Client: One residue stands out in the patch my binder covers: a leucine on a helix of the target, which greasy side chains from the binder's loops reach. The target is the BFN domain-containing protein from Loigolactobacillus, and the binder is a 64-residue minibinder.
Target sequence: MKQIAGTIMLFDDNGEPNFLVTEKADRYHLLLTTQEAHKTPLASILGMLKWQLGVDVTMLRLSELSNVIIRGNDVSLFVFKWGTLTPQQLADNIEKLRQAGYTFERPKKLRGLLAEIDMSGVPHFD
Starting binder sequence: SLPLKSYYYNEEYKGKKYRVKIELPDVYLTSVGPAPGTLYDANGKELAKFKYDLYSSDYFKLIQ

Predicted structure:
Amino acid sequence: MKQIAGTIMLFDDNGEPNFLVTEKADRYHLLLTTQEAHKTPLASILGMLKWQLGVDVTMLRLSELSNVIIRGNDVSLFVFKWGTLTPQQLADNIEKLRQAGYTFERPKKLRGLLAEIDMSGVPHFD
Amino acid sequence: SLPLKSYYYNEEYKGKKYRVKIELPDVYLTSVGPAPGTLYDANGKELAKFKYDLYSSDYFKLIQ
Repeated sequence: MKQIAGTIMLFDDNGEPNFLVTEKADRYHLLLTTQEAHKTPLASILGMLKWQLGVDVTMLRLSELSNVIIRGNDVSLFVFKWGTLTPQQLADNIEKLRQAGYTFERPKKLRGLLAEIDMSGVPHFD
Repeated sequence: SLPLKSYYYNEEYKGKKYRVKIELPDVYLTSVGPAPGTLYDANGKELAKFKYDLYSSDYFKLIQ
């Protein structure tokens, strides 16, 4: 069963990137779901954001897509970004995510999570 | 008319590994129409071209 990982990159007032994560057992985790039958990996992770987390996906863009290894598993990692949101739209999305147990954190706080992600992935060529 | 960015992800089908390329413009994801896609084997050999649909991964039909 293929696992799909995701996050949203959100720049703070200092221009520094923050990433959407959840904390369980004192560890940070990315969004994680499984690929649904007859759907693309992208459709599966967007469905999680929309239906499980209540995020308004109509304003999302794809920033990056990486093939990573997390604890020995091949995972497709989707990094999203929002387009232009009003302050109220942004606040509403952040509150829905917080109610679902997800927050935006700086990479400095995510060193443990980032150390688990092997960015060497399976190369396409060369 | 918008420039396309290439993205790659891995697939597994009937015990074999494949790679998929999709070419998307930098637009809101819900506004993306059918987009160019290419299916490759694990060695990078092109197996098929298709139109990528956000909701369907039926491109393995092209190599049956």
That leucine is Leu42. What surrounds it, and how far can your answers be trusted?

Consultant: Structures and rankings alike are computer predictions here; no experiment stands behind them. In the starting model, the binder's Leu29 and Leu54 pack on target Leu42. Beside them, the binder's Tyr7 and Tyr9 lie against target Leu65, and the binder's Lys5 and Asp26 form salt bridges at the rim.

Client: Start with a binder loop. The substitution is proline in place of Tyr28, which packs on target Met59, Arg61 and Gly83. What happens?

Consultant: It is predicted to boost binding, so Pro28 is carried forward. Only the Met59 contact remains, so contacts alone don't explain the gain. Proline's rigidity may suit this loop.

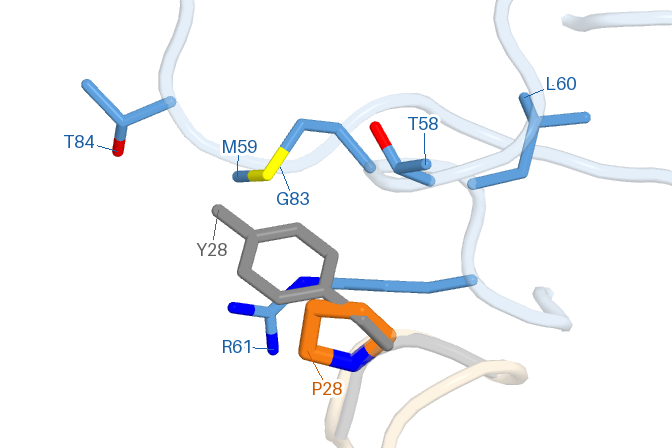
Proline in place of the binder's Tyr28, with the old side chain gray, the new one orange, and the target's Met59, Arg61 and Gly83 among the residues in blue. The close-ups each come from a single predicted structure, whose polar contacts are dashed; the description keeps to bonds found in a majority of the models.

Client: Now three substitutions together, all on binder strands: histidine in place of Tyr8, aspartate in place of Glu11 and threonine in place of Tyr52. Tyr8 makes a backbone hydrogen bond to target Asn67, Glu11 hydrogen-bonds target Gln35, and Tyr52 packs on target Thr40.

Consultant: This design comes out ahead in the prediction, and all three are kept. His8 now packs on target Phe125, Asp11 keeps the Gln35 bond, and Thr52 has no steady contact. Nearby, the binder's Tyr55 gains a backbone hydrogen bond with target Thr40. An aromatic pairing of His8 with Phe125 may help, but the three changes can't be separated.

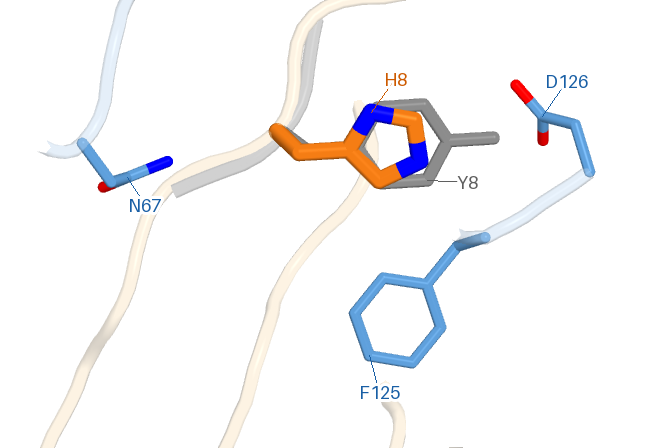
Histidine in place of the binder's Tyr8, near the target's Asn67 and Phe125.

Client: Next, glutamine in place of Arg19 on a strand, with phenylalanine in place of Leu54 in a loop. Arg19 packs on target Pro123 and Phe125. Leu54 packs on target Leu42 and makes a backbone hydrogen bond to target Thr40.

Consultant: The design ranks far lower than the running best, which stays as it was. Gln19 loses Pro123, while Phe54 keeps both of Leu54's contacts. That hardly accounts for so large a drop; the larger, stiffer ring may fit poorly beside Leu42, but the pair leaves this open.

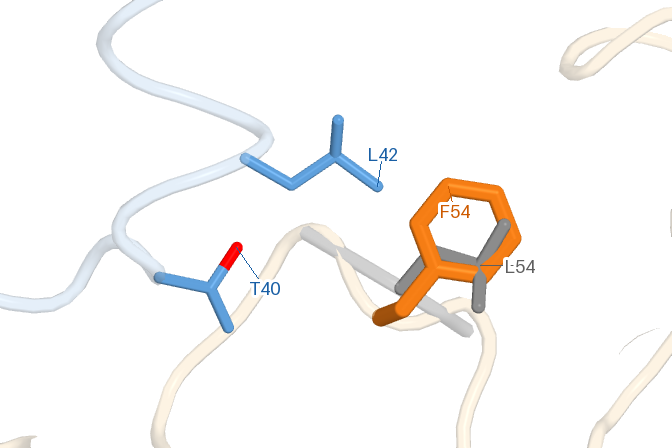
Phenylalanine in place of the binder's Leu54, near the target's Thr40 and Leu42.

Client: What about phenylalanine in place of Tyr9 on a strand, plus alanine in place of Val27 in a loop? Tyr9 packs on target Thr40, Pro41 and Leu65; Val27 only grazes target Leu60 and Arg61.

Consultant: Together they are predicted to diminish binding sharply, and neither is kept. Phe9 still packs on Pro41 and Leu65 but loses Thr40, and Ala27 grazes the same residues as before. Losing tyrosine's polar hydroxyl may matter, though Ala27 could share the blame.

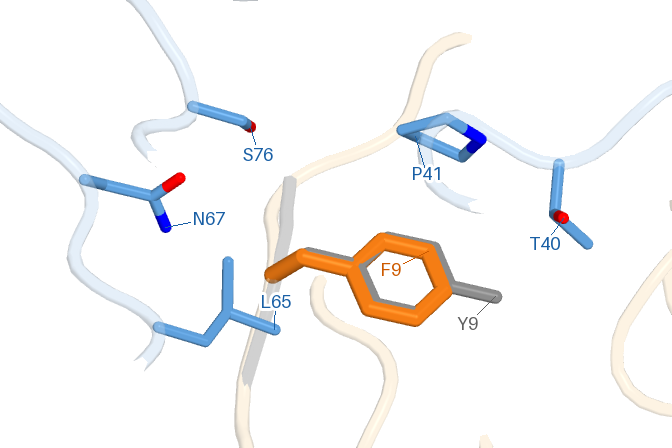
Phenylalanine in place of the binder's Tyr9, near the target's Thr40, Pro41 and Leu65.

Client: Suppose tyrosine returns in place of His8, and glutamate goes in place of Thr30 in a loop. His8 packs on target Phe125. Thr30 packs on target Thr58, and its side chain hydrogen-bonds that residue's backbone.

Consultant: The prediction barely moves, so the running best is unchanged. Tyr8 slips away from Phe125 to a light touch on target Leu65, and Glu30 keeps the packing but not the hydrogen bond. The binder's Arg19 gains a hydrogen bond to the backbone of target Pro123, so gains and losses may offset.

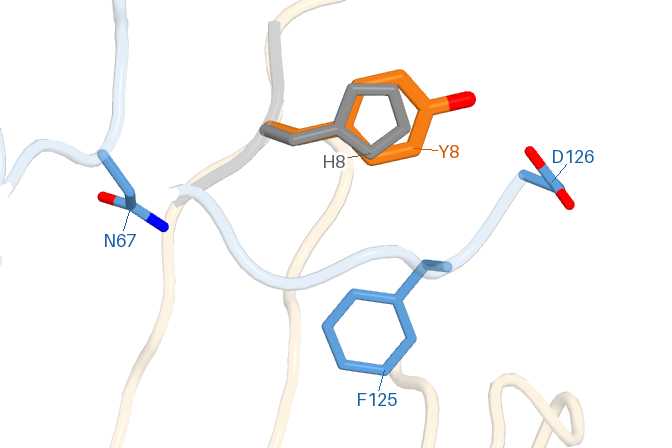
Tyrosine in place of the binder's His8, near the target's Asn67 and Phe125.

Client: On the same strand, try glutamine in place of Asn10, which hydrogen-bonds target Asp74.

Consultant: Predicted binding holds level, and Asn10 stays. Gln10 swaps that bond for light touches on several residues, including target Lys2 and Asn67. The similar polarity of the two side chains may be why little changes.

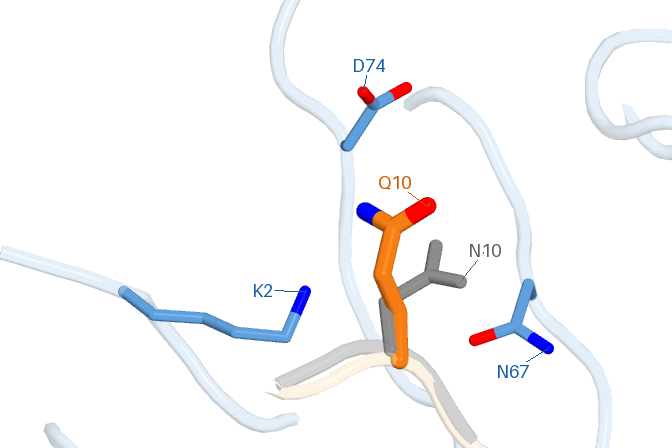
Glutamine in place of the binder's Asn10, near the target's Lys2, Asn67 and Asp74.

Client: Here is phenylalanine in place of Tyr9 again, now with aspartate in place of Ser57. Tyr9 packs on target Thr40, Pro41 and Leu65. Ser57, in a loop, hydrogen-bonds the backbone of target His38 through both its own backbone and its side chain.

Consultant: The modelled interaction gets much weaker, and the running best stands. Phe9 again loses Thr40, and Asp57 packs on His38 without either hydrogen bond. Those losses plausibly add up, but their shares are unknown.

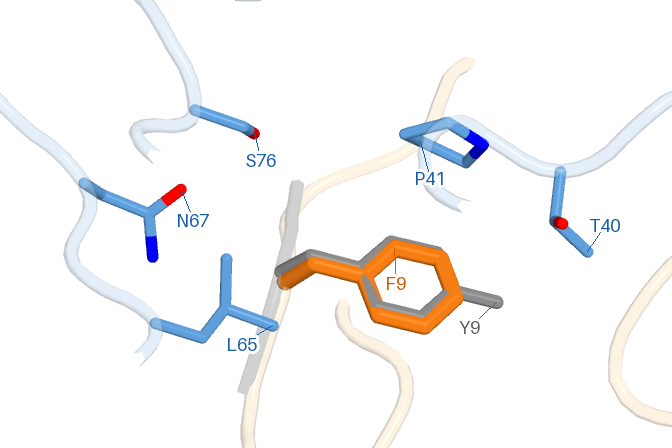
Phenylalanine in place of the binder's Tyr9, near the target's Thr40, Pro41 and Leu65.

Client: Consider two loop substitutions: isoleucine in place of Val27, which grazes target Leu60 and Arg61, and arginine in place of Leu54, which packs on target Leu42 and holds Thr40 through a backbone hydrogen bond.

Consultant: This design is predicted to bind far more weakly, so nothing carries over. Ile27 touches what Val27 did. Arg54 loses both of Leu54's contacts and only skims target Thr40 and Ala43. A charged side chain probably suits the greasy surface at Leu42 badly, though the pair isn't separated.

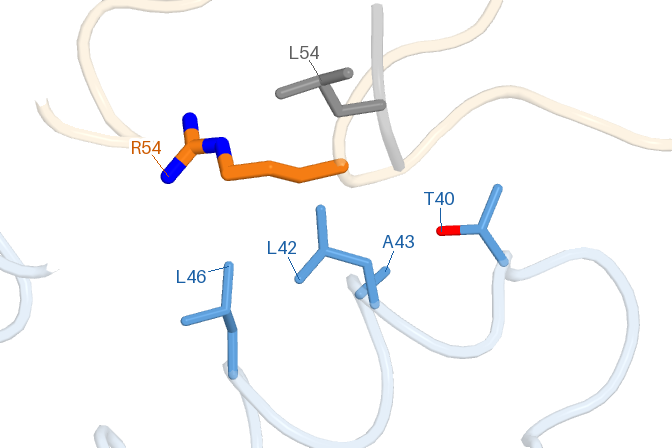
Arginine in place of the binder's Leu54, near the target's Thr40, Leu42 and Ala43.

Client: Then phenylalanine in place of Leu29 and alanine in place of Leu54, both in loops. Leu29 packs on target Leu42, Leu46, Leu60, Arg61 and Phe80 and shares a backbone hydrogen bond with Leu60. Leu54 has its usual hold on Leu42 and Thr40.

Consultant: It falls far behind in the prediction, and the running best remains. Phe29 keeps every contact and adds target Leu62; Ala54 keeps the backbone bond but loses Leu42. Alanine may simply be too small to fill the space, though Phe29 isn't cleared.

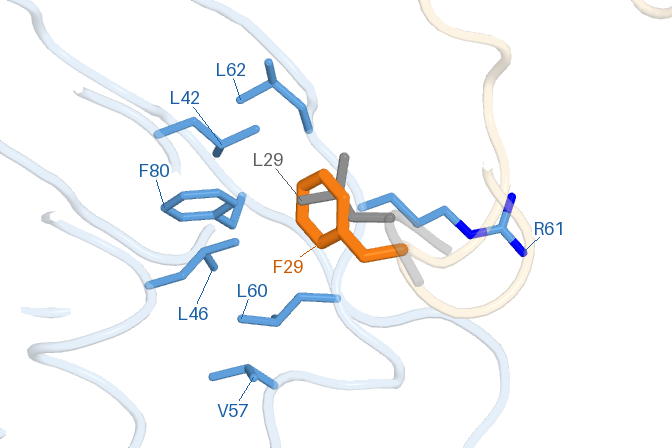
Phenylalanine in place of the binder's Leu29, near the target's Leu42, Leu46, Leu62 and Phe80.

Client: Take glutamine in place of Tyr9 by itself. Tyr9 still packs on target Thr40, Pro41 and Leu65.

Consultant: Binding is predicted to drop steeply, so Tyr9 stays. Gln9 keeps Pro41 and Leu65 but loses Thr40, and the binder's Tyr40 lets go of target Phe125. A new salt bridge from the binder's Lys17 to target Asp74 doesn't make up for it. Here the substitution stands alone: glutamine is polar but lacks the aromatic ring, which probably matters.

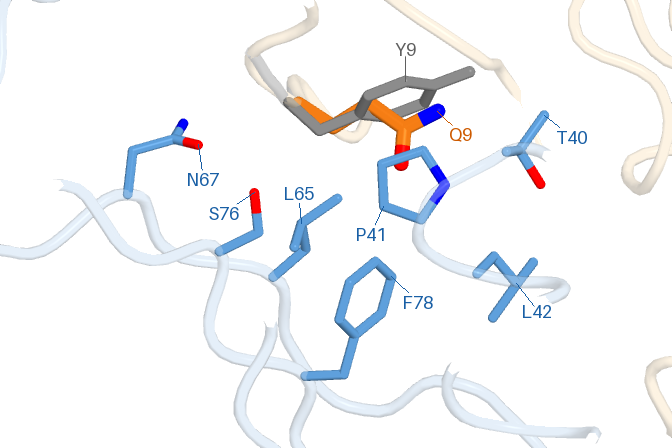
Glutamine in place of the binder's Tyr9, near the target's Thr40, Pro41 and Leu65.

Client: And leucine in place of Asn10, which hydrogen-bonds target Asp74?

Consultant: It ranks about even with the running best and isn't adopted. Leu10 packs on target Asn67 and makes a backbone hydrogen bond to target Lys2. The binder's Lys17 picks up a salt bridge to Asp74, which may offset the lost bond.

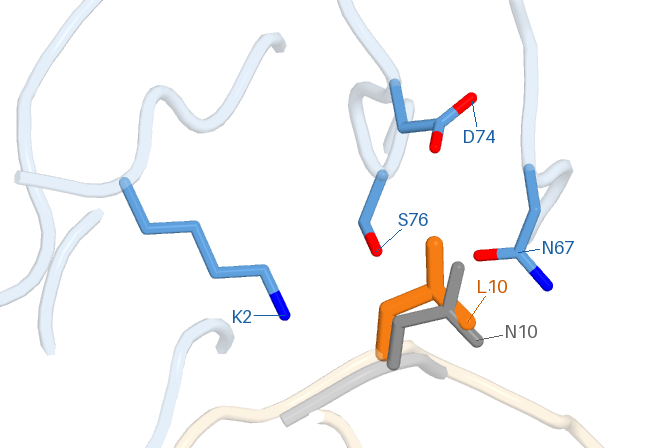
Leucine in place of the binder's Asn10, near the target's Lys2, Asn67 and Asp74.

Client: Next, glutamate in place of Thr30, paired with alanine in place of Gly37. Thr30 packs on target Thr58 and hydrogen-bonds its backbone; Gly37, on a strand, has no steady target contact.

Consultant: The pair is predicted to bind more tightly, and both join the running best. Glu30 keeps only the packing, and Ala37 still touches nothing steadily. Several contacts elsewhere disappear, including His8 on target Phe125, so the contacts don't explain the gain. Alanine is less flexible than glycine and may steady the binder's strand, but neither change can claim the credit.

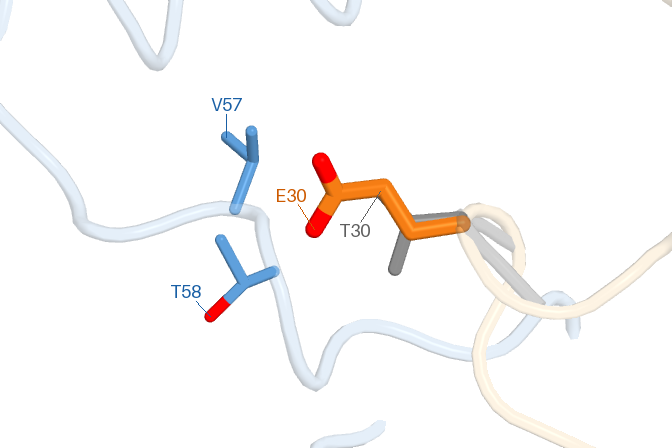
Glutamate in place of the binder's Thr30, near the target's Val57 and Thr58.

Client: Three at once: tyrosine in place of Asn10, aspartate in place of Val27 and alanine in place of Leu54. Asn10 now lightly touches target Pro41, Asn67 and Ser76, Val27 grazes Leu60 and Arg61, and Leu54 packs on Leu42 and bonds Thr40 through its backbone.

Consultant: The design ranks far lower and is set aside. The model can't place it reliably on the target, so no new contacts can be read. Putting a charge at 27 and shrinking 54 both plausibly hurt a greasy region, but the three can't be told apart.

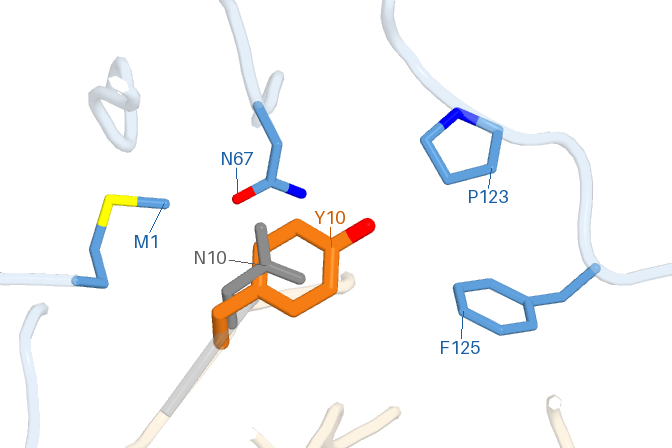
Tyrosine in place of the binder's Asn10, laid onto the earlier design's pose, near the target's Asn67, Pro123 and Phe125.

Client: What does methionine do alone in place of Leu54, with its packing on target Leu42 and backbone bond to Thr40?

Consultant: Almost nothing: the prediction stays level, and leucine is retained. Met54 keeps both contacts. Methionine is also nonpolar and similar in size, which probably explains the tolerance.

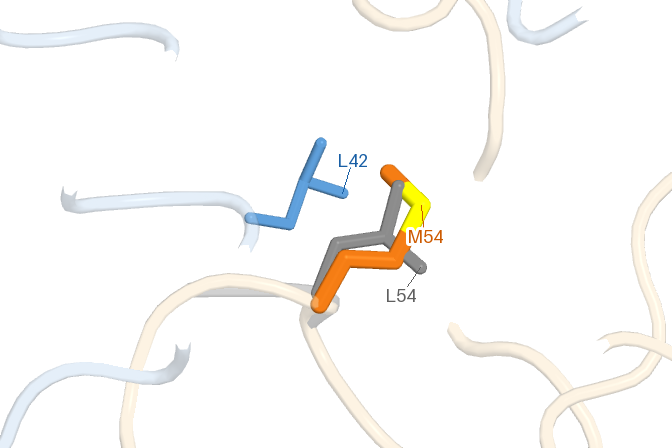
Methionine in place of the binder's Leu54, near the target's Leu42.

Client: Now asparagine in place of Tyr7 on a strand. Tyr7 packs on target Leu62, Glu64 and Leu65, and its side chain hydrogen-bonds the backbone of Leu62.

Consultant: The modelled interaction gets far weaker, and Tyr7 stays. Asn7 merely skims Leu62 and Leu65, and the binder's Asp26 loses its salt bridge with target Lys81. Asparagine is smaller and has no ring, so it likely covers the leucines poorly.

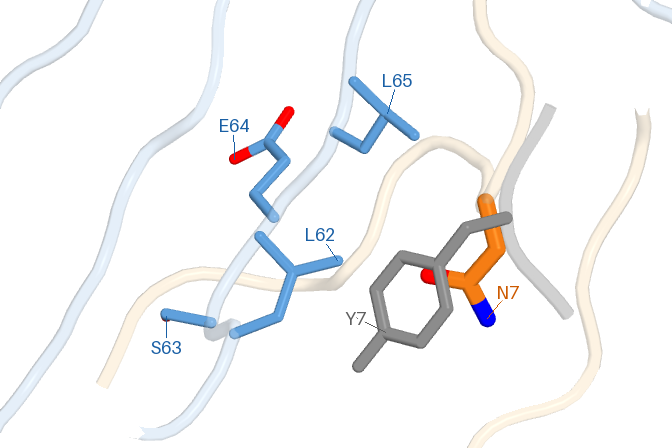
Asparagine in place of the binder's Tyr7, near the target's Leu62, Glu64 and Leu65.

Client: Try leucine in place of Glu30, which packs on target Thr58, with glutamate in place of Leu54, which packs on Leu42 and bonds Thr40 through its backbone.

Consultant: That comes out far behind in the prediction; the running best is unchanged. Leu30 packs on target Val57 as well as Thr58, but Glu54 loses Leu42, keeping only the backbone bond. A charge facing Leu42 is a likely cause, though not an isolated one.

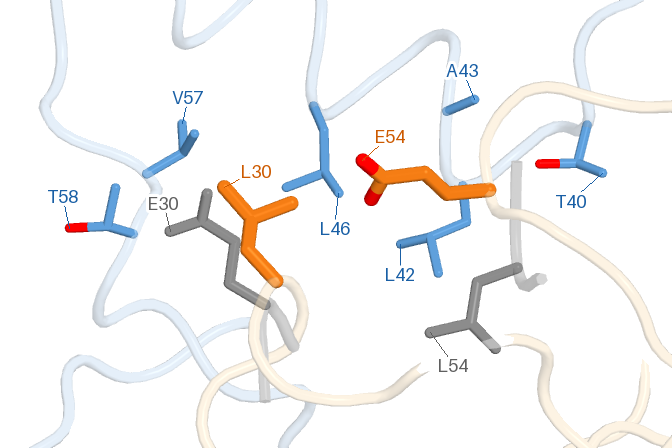
Glutamate in place of the binder's Leu54 and leucine in place of its Glu30, near the target's Thr40, Leu42, Val57 and Thr58.

Client: Another trio: asparagine in place of Glu12, isoleucine in place of Val27 and lysine in place of Glu30. Glu12, on a strand, has no steady contact, Val27 grazes Leu60 and Arg61, and Glu30 packs on Thr58.

Consultant: No real change is predicted, and none of them is carried forward. Asn12 lightly touches target Lys2, Ile27 behaves like Val27, and Lys30 still packs on Thr58. These positions sit lightly on the target, which may be why they tolerate the swaps.

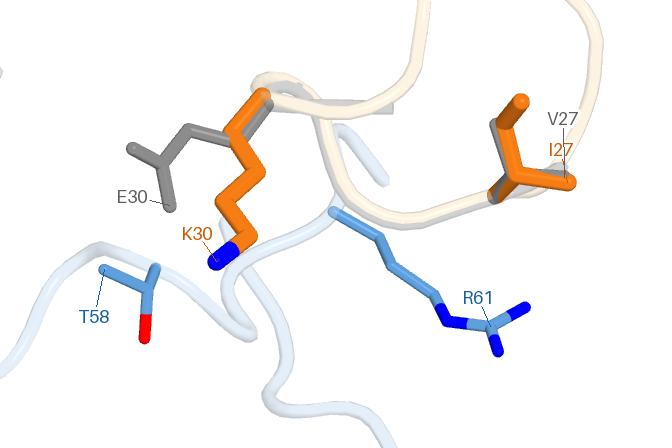
Lysine in place of the binder's Glu30 and isoleucine in place of its Val27, near the target's Thr58 and Arg61.

Client: Finally for this set, arginine in place of Tyr7, lysine in place of Glu12 and valine in place of Leu29. Tyr7 holds target Leu62, Glu64 and Leu65, Glu12 touches nothing steadily, and Leu29 packs on Leu42, Leu46, Arg61 and Phe80, with a backbone bond to Leu60.

Consultant: It is predicted to bind far more weakly, and the running best stands. The model finds no reliable placement, so contacts offer no explanation. Losing the ring at 7 and bulk at 29 may both contribute.

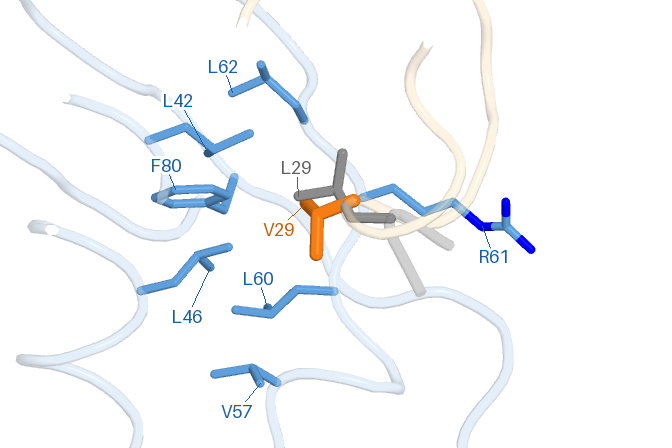
Valine in place of the binder's Leu29, near the target's Leu42, Leu46, Leu60 and Phe80.

Client: Which design ends up on top?

Consultant: The one carrying Pro28, His8, Asp11, Thr52, Glu30 and Ala37, predicted to bind far better than the start.
Final binder sequence: SLPLKSYHYNDEYKGKKYRVKIELPDVPLESVGPAPATLYDANGKELAKFKTDLYSSDYFKLIQ

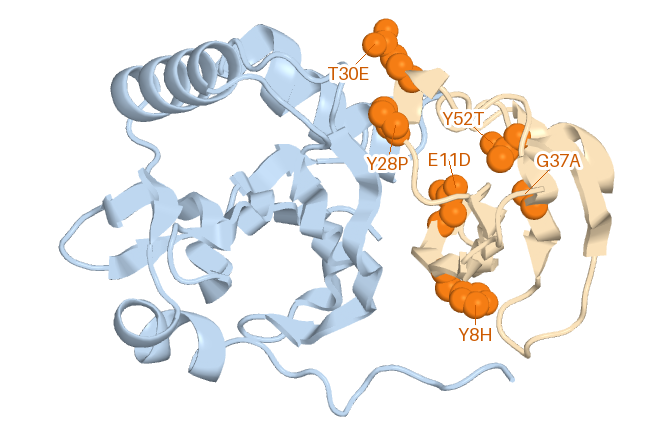
The whole final complex, with the target pale blue, the binder pale orange, and the side chains that differ from the start as orange spheres.

Client: So what does this target want from a binder?

Consultant: The predictions favor a greasy and aromatic core with polar contacts around it. At 7 and 9 they favor tyrosine: asparagine at 7 and glutamine at 9 each cost a lot alone, and phenylalanine at 9 appears only in designs that fall far behind, always with a partner. At 54, facing target Leu42, they favor leucine or methionine. Phenylalanine, alanine, arginine and glutamate there all come with large losses, though never alone. Leucine at 29 is the safer choice, since phenylalanine and valine appear only in much weaker combinations.

Around that core, the final model keeps Lys5 paired with target Glu64, Asp26 with target Arg61 and Lys81, and Ser57 bonded to the backbone of target His38 and Lys39. Lys5 and Asp26 are never varied, and aspartate at 57 is tried only alongside Phe9, so their importance is inferred.

Other positions are more forgiving. Position 10 accepts glutamine or leucine, and 30 accepts glutamate or lysine. Proline at 28 is the one gain seen in isolation; the benefits of the other retained changes remain shared. What to avoid, on these predictions, is charge or lost bulk facing Leu42, and giving up the tyrosines beside Leu65.